Student: The target is RecQ-mediated genome instability protein 1 (rmi1) from Schizosaccharomyces pombe: MNQTTTLSTELTELGVRVQNRWLQSLLDYLAKKHSTGANTTPQLVMQYLVASDIRESTTSEGAAPYIVSEQHNVRIENTMLLQIVRVREIGISIVNQLEYLNDLEELKKLKGQKVIRLVHDESGDEEQNDDDGLTEAQDAVQKGSELKKMCRLILEDSNGQRFWGLERKPIKGIQLSTKLGTKLLVKNVLVRRGVLMLDPNNTTILGGSIEEWDKDYFPKRLIEELKGELSKTKA

The starting antibody Fv, numbered sequentially along each chain, is: VH: QITLKESGPTLVKPTQTLTLTCTFSSFSLSTYGVGVSWIRQPPGKALEWLASIGYDDDKYNNPSLKSRLTVTKDTSKNQVVLTMTNMDPVDTATYYCAREYYGGKGNSAFDIWGQGTLVTVSS VL: DIQMTQSPSSLSTSVGDRVTITCRASQDIRNYLAWYQQKPGKAPKLLIYAASNLQSGVASRFSGSGSGTDFTFTISSLQPEDVATYFCQQYDSWPYTFGQGTKLEIK

Here is the predicted structure of the unmutated complex.
């Protein structure tokens, strides 16, 4: 059994079906880079695969088919390899999301300047009632945390077919700053009205990105996209 | 925007050591498949690859210059440094840093280049 | 070291014409060949990688073909902004090597 066949078999057991030509191209690159014959493992291949566009690196050939469109209360037992096309926060208003992103960008600009400005409530007890005036956006920036309640995802498979995914329970690593092209394995997912119902039990984040999609996206291009969506809502 | 920028002296005397720094943004040398290279171009002549350093700390030097070249990186600063010893007037050239990436569609050759810096070696 | 030989060394032609530049490697480099465009005072810009793959953001009038030792770069319809020097480069083996360049001008 040659190296390509062995690696393909091992990757398929992990839920990932690689295209033979893509795997061979990677092995050729690794042989050139490591002239002493580097030990190529499935784990090393996965590191390169999560940086790929799975439409070009993977295939659905030989996998059991799945149907998502128009399905309701159906569970897909198959493991689905998907890449994130877009992330949207749907539990927080677009206006508050824009406030958060703009504040985050302003804070990053001030990092090179050691400006120490603390806004403290000096007034006595009556101002404690006003201290809960922080928006979720302002609180997240102040704490250095991600702004998050519930994300909706646009997901894409090896064939370029796209699906809606709804985050039913918080999945660590899914937020507005999640890189575009991040790879997911989704297994035993419930489908409701054609939407994949995602949670930490059925979703494994493999990581990665698609550089062409993700470059200069967060936060600047996301801000522009959200402004465009807000304009349509006001119409 | 992925960018690279070369910095260092523009004038060096013969026998001195040249140190050039490549500072880049919007990518990391800790990413699998990423490498940064130094390439030079004497005025009116072909490009010459000098050295490369990868995400895995593997280093490659042009054999014709190997004893003169040292390439290092500081991943936390997004910097790659070239040191070239015993400079000579024939080493007068524009020095570029460039990225090589094995990613989405395989090996992309040098897909992003810095603007270059002219280094003149003269008494 | 793999020698990369370009032909012609210079070329003068008209807007709208088809341009062909060739590159020959001194040994088999499979398809690990790139084509670059360089304008005066500027860094090279990648146009084609892996002999025939168009780099993202590059106009479709540029194309490449070949494998092994003989490679061809084509501009299907020359535009005024295509005035530049064009280089081939092999990245099959260390040390990476470049062709001497082809200077393209408009009549």
């Amino acid at each position: 059994m040659n190296q390509t066949t062995t690696l393909s078999t091992e990757l398929t057991e992990l839920g990932v079906r690689v295209q033979n030509r893509w795997l061979q191209s990677l092995l050729d690159y690794l042989a050139k880079k490591h002239s002493t014959g580097a030990n190529t493992t499935p784990q090393l291949v996965m590191q390169y695969l999560v940086a790929s566009d799975i439409r070009e690196s993977t295939t659905s050939e030989g996998a059991a088919p799945y149907i998502v469109s128009e399905q309701h209360n159906v569970r897909i037992e198959n493991t689905m390899l998907l890449q994130i096309v877009r992330v949207r926060e749907i539990g927080i208003s677009i206006v508050n999301q824009l406030e958060y992103l703009n504040d985050l960008e302003e804070l990053k600009k001030l990092k090179g300047q050691k400006v120490i400005r603390l806004v403290h409530d000096e007034s006595g007890d009556e101002e404690q009632n006003d201290d809960d005036g922080l928006t979720e956006a302002q609180d997240a920036v102040q704490k250095g945390s991600e702004l998050k309640k519930m994300c909706r995802l646009i997901l894409e498979d090896s064939n370029g077919q796209r699906f809606w995914g709804l985050e039913r329970k918080p999945i660590k690593g899914i937020q507005l700053s999640t890189k575009l092209g991040t790879k997911l394995l989704v297994k035993n997912v419930l489908v409701r009205r054609g939407v994949l119902m995602l949670d930490p039990n059925n979703t494994t984040i493999l990581g990665g990105s698609i550089e062409e999609w993700d470059k200069d996206y967060f936060p600047k291009r996301l801000i522009e996209e959200l402004k465009g969506e807000l304009s349509k809502t006001k119409a | 925007q992925i960018t690279l920028k070369e910095s260092g002296p523009t004038l060096v005397k013969p026998t001195q050591t040249l140190t050039l720094t490549c500072t880049f943004s919007s990518f990391s040398l800790s990413t699998y498949g990423v490498g940064v290279s130094w390439i030079r171009q004497p005025p009116g002549k072909a490009l010459e690859w000098l050295a490369s350093i990868g995400y895995d700390d593997d280093k490659y030097n042009n054999p014709s210059l190997k004893s003169r070249l040292t390439v290092t990186k500081d991943t936390s600063k997004n910097q790659v440094v070239l040191t070239m010893t015993n400079m000579d007037p024939v080493d007068t050239a524009t020095y570029y840093c460039a990225r090589e990436y094995y990613g989405g569609k395989g090996n992309s050759a040098f897909d992003i280049w810095g603007q270059g810096t002219l280094v003149t070696v003269s008494s | 070291d793999i020698q990369m030989t370009q032909s012609p060394s210079s070329l003068s032609t008209s807007v709208g014409d088809r341009v062909t530049i060739t590159c020959r490697a001194s040994q088999d480099i499979r398809n690990y060949l790139a084509w670059y465009q360089q304008k005066p005072g500027k860094a090279p810009k990648l146009l084609i990688y892996a002999a025939s793959n168009l780099q993202s953001g590059v106009a479709s009038r540029f194309s490449g073909s070949g494998s092994g030792t003989d490679f061809t770069f084509t501009i299907s319809s020359l535009q005024p902004e295509d005035v530049a020097t064009y280089f081939c480069q092999q990245y099959d083996s260390w040390p990476y090597t470049f062709g001497q360049g082809t200077k393209l001008e408009i009549k």

Tutor: All structures and shifts in binding here are predictions, not measurements.

Student: What do VH S26G and G54Y do together?

Tutor: They are expected to help. In CDR-H2, Gly54 has no lasting target contact, whereas Tyr54 lays its ring against target Lys33. In CDR-H1, Gly26 gives up the serine's faint touch on target Asp216. The added packing may explain the gain, but neither change is tested alone. This mutant becomes the template, the design that further changes build on.

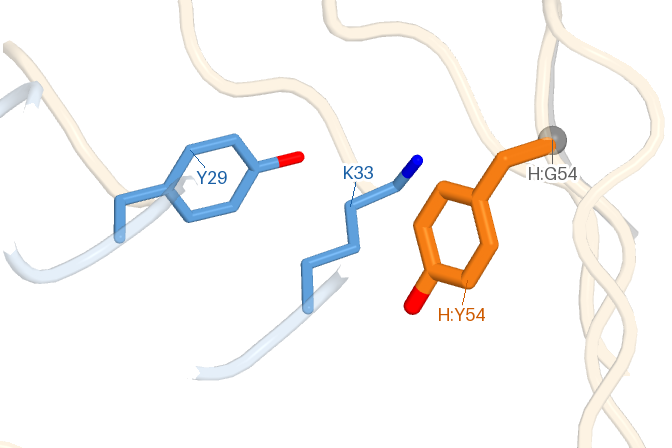
VH G54Y is shown with target Tyr29 and Lys33, with the old side chain gray, the new one orange and target residues blue. In every panel, a dashed line is a polar contact in that particular model; only those that persist from model to model count as bonds in the text.

Student: What about returning to serine with VH G26S, alongside R99H?

Tutor: Predicted affinity decreases sharply. Arg99 in CDR-H3 forms a salt bridge with target Glu211, and the mutant cannot be placed reliably on the target. Histidine is shorter and mostly neutral, so losing that bridge is a plausible cause, especially as the starting design docks with VH Ser26.

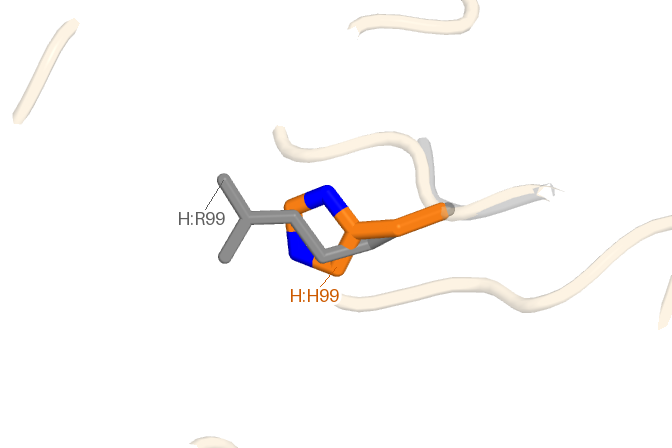
VH R99H is shown with the template overlaid on the new pose.

Student: And VH G26S with E100H?

Tutor: That pair is predicted to impair binding severely, leaving no trustworthy pose. Glu100 in CDR-H3 has no steady partner on the target, so the contacts don't explain this. It may support the loop's shape.

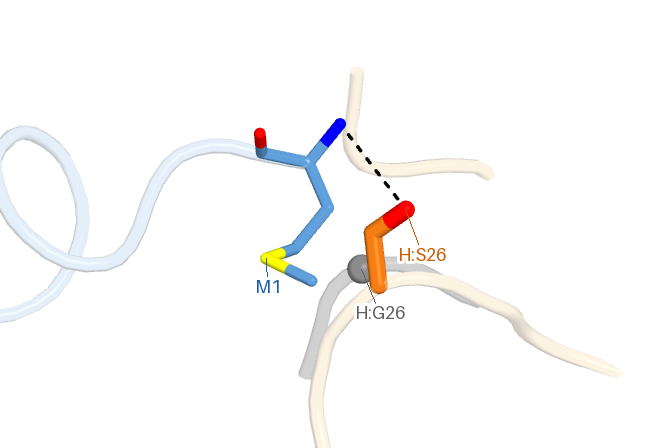
VH G26S is shown with target Met1, with the template overlaid on the new pose.

Student: How does VL N53Y fare?

Tutor: Predicted affinity is about the same. Asn53 in CDR-L2 makes no stable contact, while tyrosine hydrogen-bonds to and rests against target Arg21. Losses elsewhere, including the salt bridge from VH Lys105 to target Glu212, may offset that. The template stays.

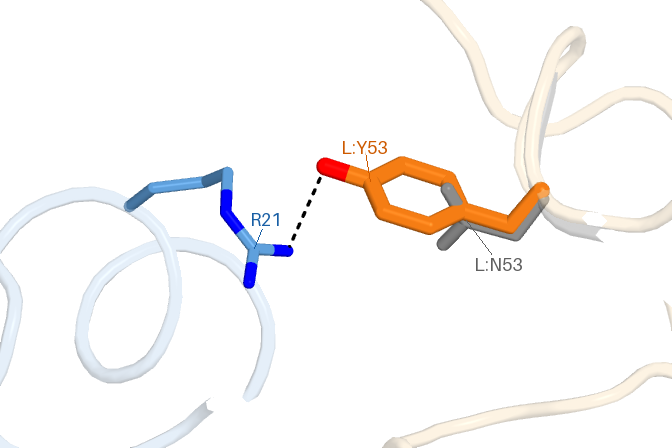
VL N53Y is shown with target Arg21, with the template overlaid on the new pose.

Student: What about VL N53R?

Tutor: It is predicted to improve binding. The long, positive arginine forms a salt bridge with target Glu56, which asparagine does not engage. VL Trp94 also gains packing against target Lys32, though VH Tyr54 loses its contact with target Lys33. Since tyrosine brings no net gain here, charge pairing seems to matter more than size. Arg53 joins the template.

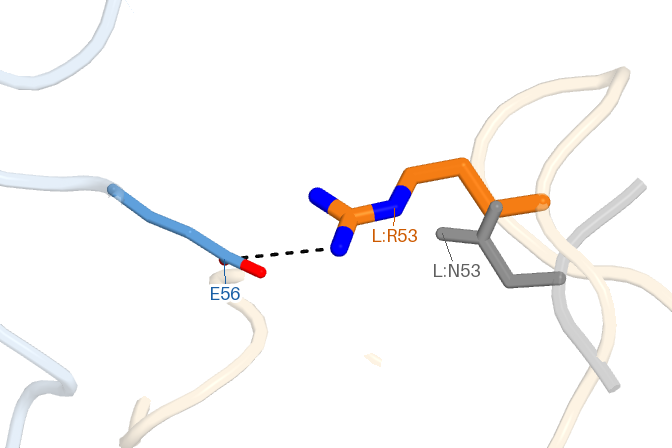
VL N53R is shown with target Glu56.

Student: Suppose we combine VH Y55V, G104T and K105Y?

Tutor: Predicted affinity hardly moves. Valine loses the hydrogen bond from Tyr55 in CDR-H2 to target Tyr48. In CDR-H3, Thr104 trades glycine's backbone bond with target Ala51 for a bond to the Asp53 backbone and some packing. Tyr105 leans on target Glu56 but gives up lysine's salt bridge to Glu212. Gains and losses may cancel, and none of these changes is kept.

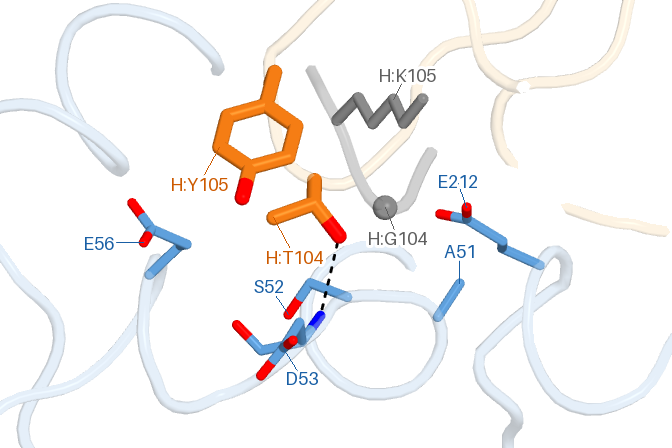
VH G104T and K105Y are shown with target Ala51, Ser52, Asp53, Glu56 and Glu212.

Student: And VH Y32L and K105Y with VL W94Q?

Tutor: These are expected to make little difference, so the template stands. In CDR-H1, the smaller Leu32 retains tyrosine's contacts with target Gln47 and Tyr48 but not Leu44. In CDR-L3, Gln94 loses tryptophan's packing against target Lys32 and Lys33. VH Tyr105 may compensate, replacing the salt bridge with hydrogen bonds to target Asp53 and Trp213 and broader packing.

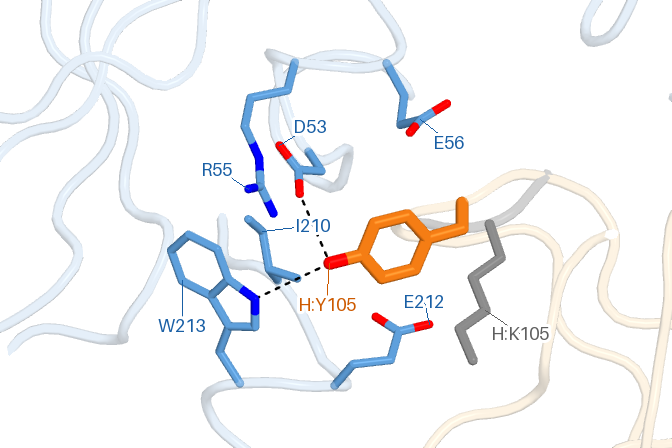
VH K105Y is shown among target Asp53, Glu56, Glu212 and Trp213.

Student: What does VH G33D do?

Tutor: It is expected to hurt badly. Gly33 in CDR-H1 just grazes target Tyr29 and Tyr48, and with aspartate no dependable pose emerges. There may be no room for a charged side chain beside those rings, or the loop may need glycine's flexibility.

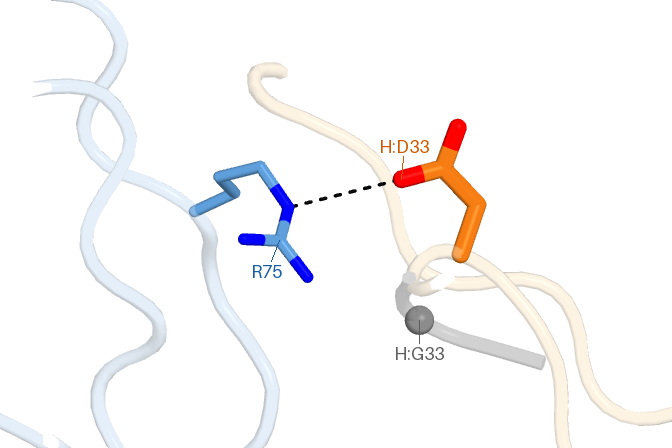
VH G33D is shown with target Arg75, with the template overlaid on the new pose.

Student: How about VH Y55W?

Tutor: Predicted affinity is essentially unchanged. Tryptophan exchanges tyrosine's hydrogen bond to target Tyr48 for packing against Tyr29 and Tyr48. The pose shifts, bringing VH Ser28 and Ser30 to target Glu211 while VH Tyr32 leaves target Leu44. It looks like an even trade, and the template keeps tyrosine.

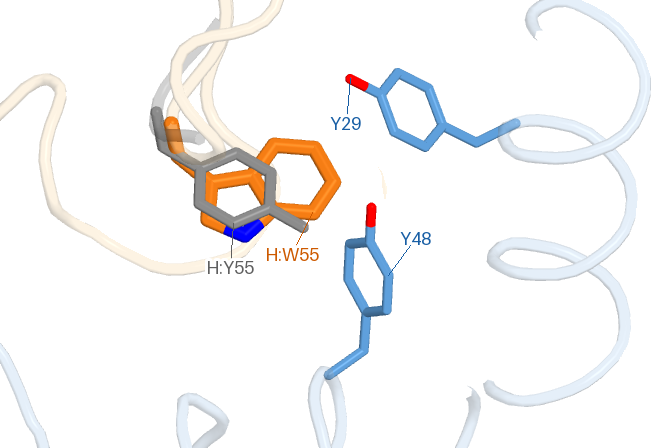
VH Y55W is shown with target Tyr29 and Tyr48, with the template overlaid on the new pose.

Student: And VH R99Y?

Tutor: Predicted affinity is far lower. Arginine's salt bridge to target Glu211 is gone, and the pose becomes uncertain. This change stands alone, so position 99 itself matters, probably because a rigid, neutral ring cannot replace a long, positive side chain.

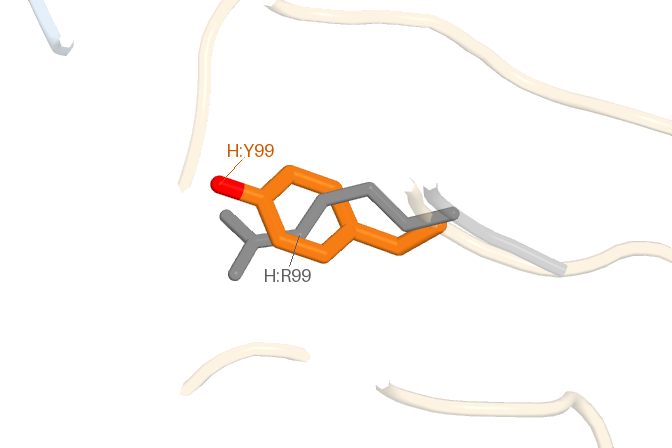
VH R99Y is shown with the template overlaid on the new pose.

Student: What happens with VH G104S, N107W and S108Y?

Tutor: Together they are predicted to boost binding. In CDR-H3, Asn107 only brushes target Tyr29 and Lys32, whereas the broad ring of Trp107 settles against both and Asp28. Tyr108 hydrogen-bonds to target Glu212, where serine had no regular partner. Ser104 also bonds to Glu212, touches target Ser52 and moves its backbone bond from target Ala51 to Asp53. VH Lys105 loses its bridge to Glu212, but the fuller fit apparently outweighs that. No single change can take the credit, and all enter the template.

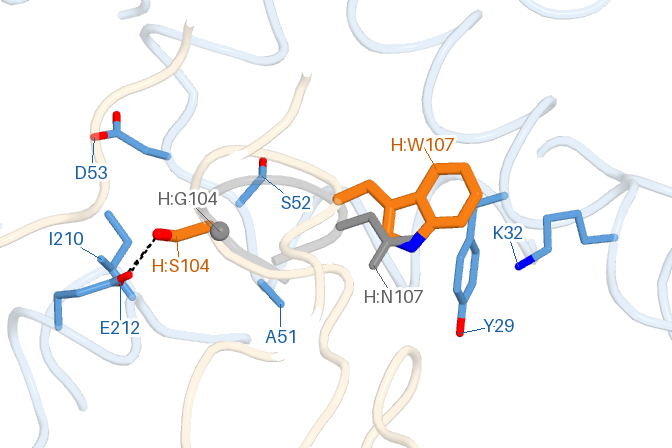
VH G104S and N107W are shown with target Tyr29, Lys32, Ser52, Asp53 and Glu212.

Student: What about VH R99K and G103M with VL D92W?

Tutor: This mutant is predicted to diminish binding greatly, and it has no reliable pose. Lysine keeps the charge of VH Arg99 but may not reproduce its bridge to target Glu211. VH Gly103 lightly touches target Ala51 and Ser52, as VL Asp92 does target Lys32, so bulky replacements could crowd either spot. These causes cannot be separated.

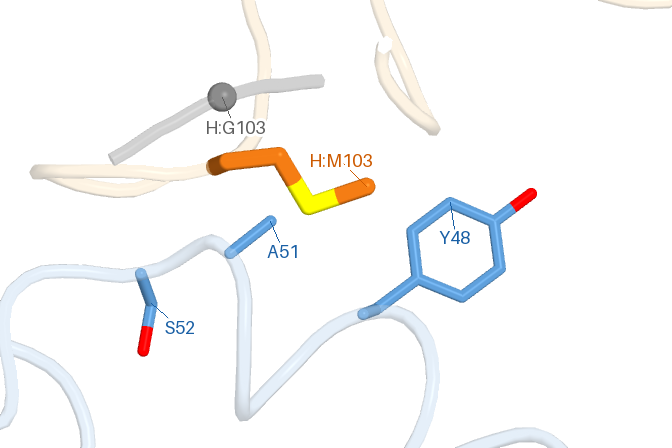
VH G103M is shown with target Tyr48, Ala51 and Ser52.

Student: How does VH E100W do?

Tutor: Predicted affinity decreases steeply. Glutamate only skims target Tyr29, and tryptophan finds no lasting contact. Elsewhere, CDR-H2 rearranges its bonds around target His34 and Ser35, and VH Ile2 leaves target Glu211. That hardly explains so large a drop. A role in shaping CDR-H3 would fit both this and the histidine mutant.

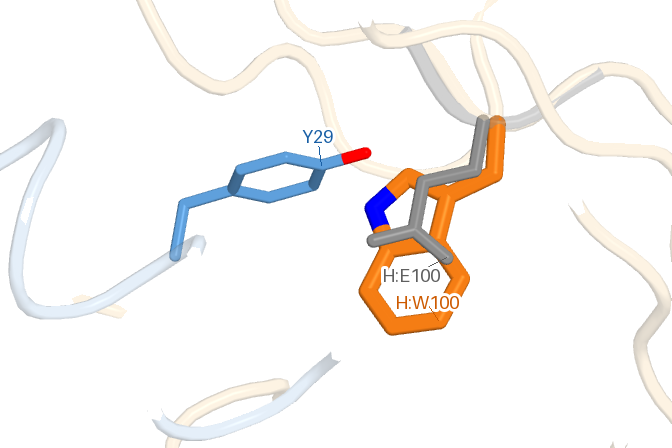
VH E100W is shown with target Tyr29.

Student: And VH K59T with K105Y?

Tutor: Predicted affinity stays about level, so neither is kept. Position 59 in CDR-H2 scarcely meets target His34 either way. VH Lys105 now forms a salt bridge with target Asp53 but sits near the positive Arg55. Tyrosine hydrogen-bonds to Asp53 and lies against it and Glu212, perhaps balancing lost attraction with packing and less repulsion.

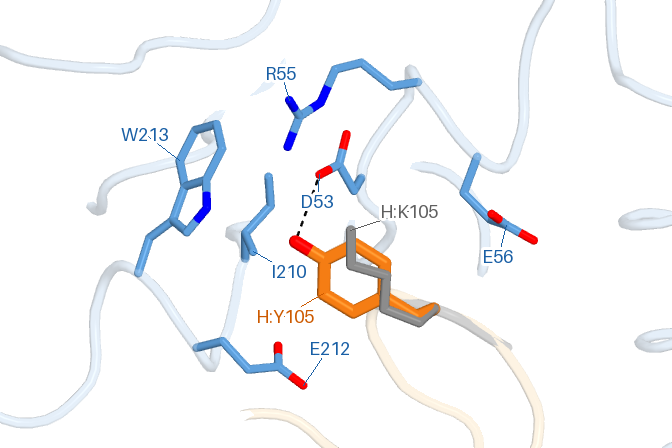
VH K105Y is shown with target Asp53, Arg55, Glu56 and Glu212.

Student: Which design ranks highest overall?

Tutor: The one carrying VH S26G, G54Y, G104S, N107W and S108Y with VL N53R. Its predicted affinity is far higher than the starting design's, and its interface is modelled with confidence: VH: QITLKESGPTLVKPTQTLTLTCTFSGFSLSTYGVGVSWIRQPPGKALEWLASIYYDDDKYNNPSLKSRLTVTKDTSKNQVVLTMTNMDPVDTATYYCAREYYGSKGWYAFDIWGQGTLVTVSS VL: DIQMTQSPSSLSTSVGDRVTITCRASQDIRNYLAWYQQKPGKAPKLLIYAASRLQSGVASRFSGSGSGTDFTFTISSLQPEDVATYFCQQYDSWPYTFGQGTKLEIK

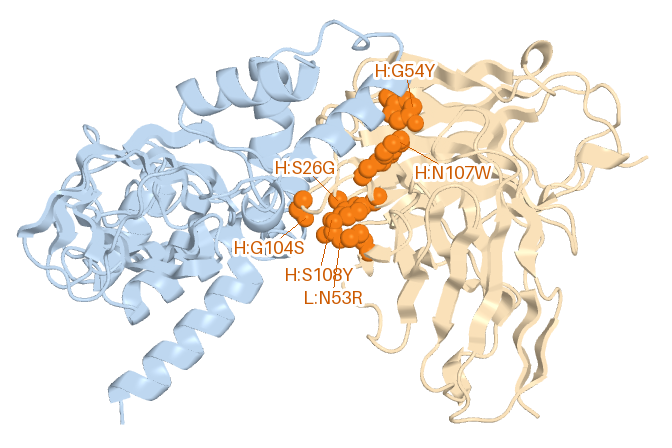
The whole final complex is shown with the target pale blue, the binder pale orange and side chains that differ from the start as orange spheres.

Student: So what does this target want from a binder?

Tutor: The predictions favor aromatic rings against its helices: VH Tyr32 by target Leu44, Gln47 and Tyr48, VH Tyr102 among target Trp22, Leu26, Tyr29 and Tyr48, and VH Trp107 by target Asp28, Tyr29 and Lys32. They also favor matched charges. VH Arg99, VL Arg53 and VL Arg30 meet target Glu211, Glu56 and Asp28 respectively, while VH Asp56 and Asp58 meet target Lys33. Hydroxyl side chains at VH 104 and 108 suit target Glu212.

VH 55 and 105 appear tolerant, and a new contact alone does not guarantee a gain. The predictions argue against replacing VH Arg99 or Glu100, putting aspartate at VH Gly33 and, less certainly, adding bulk at VH Gly103 or VL Asp92.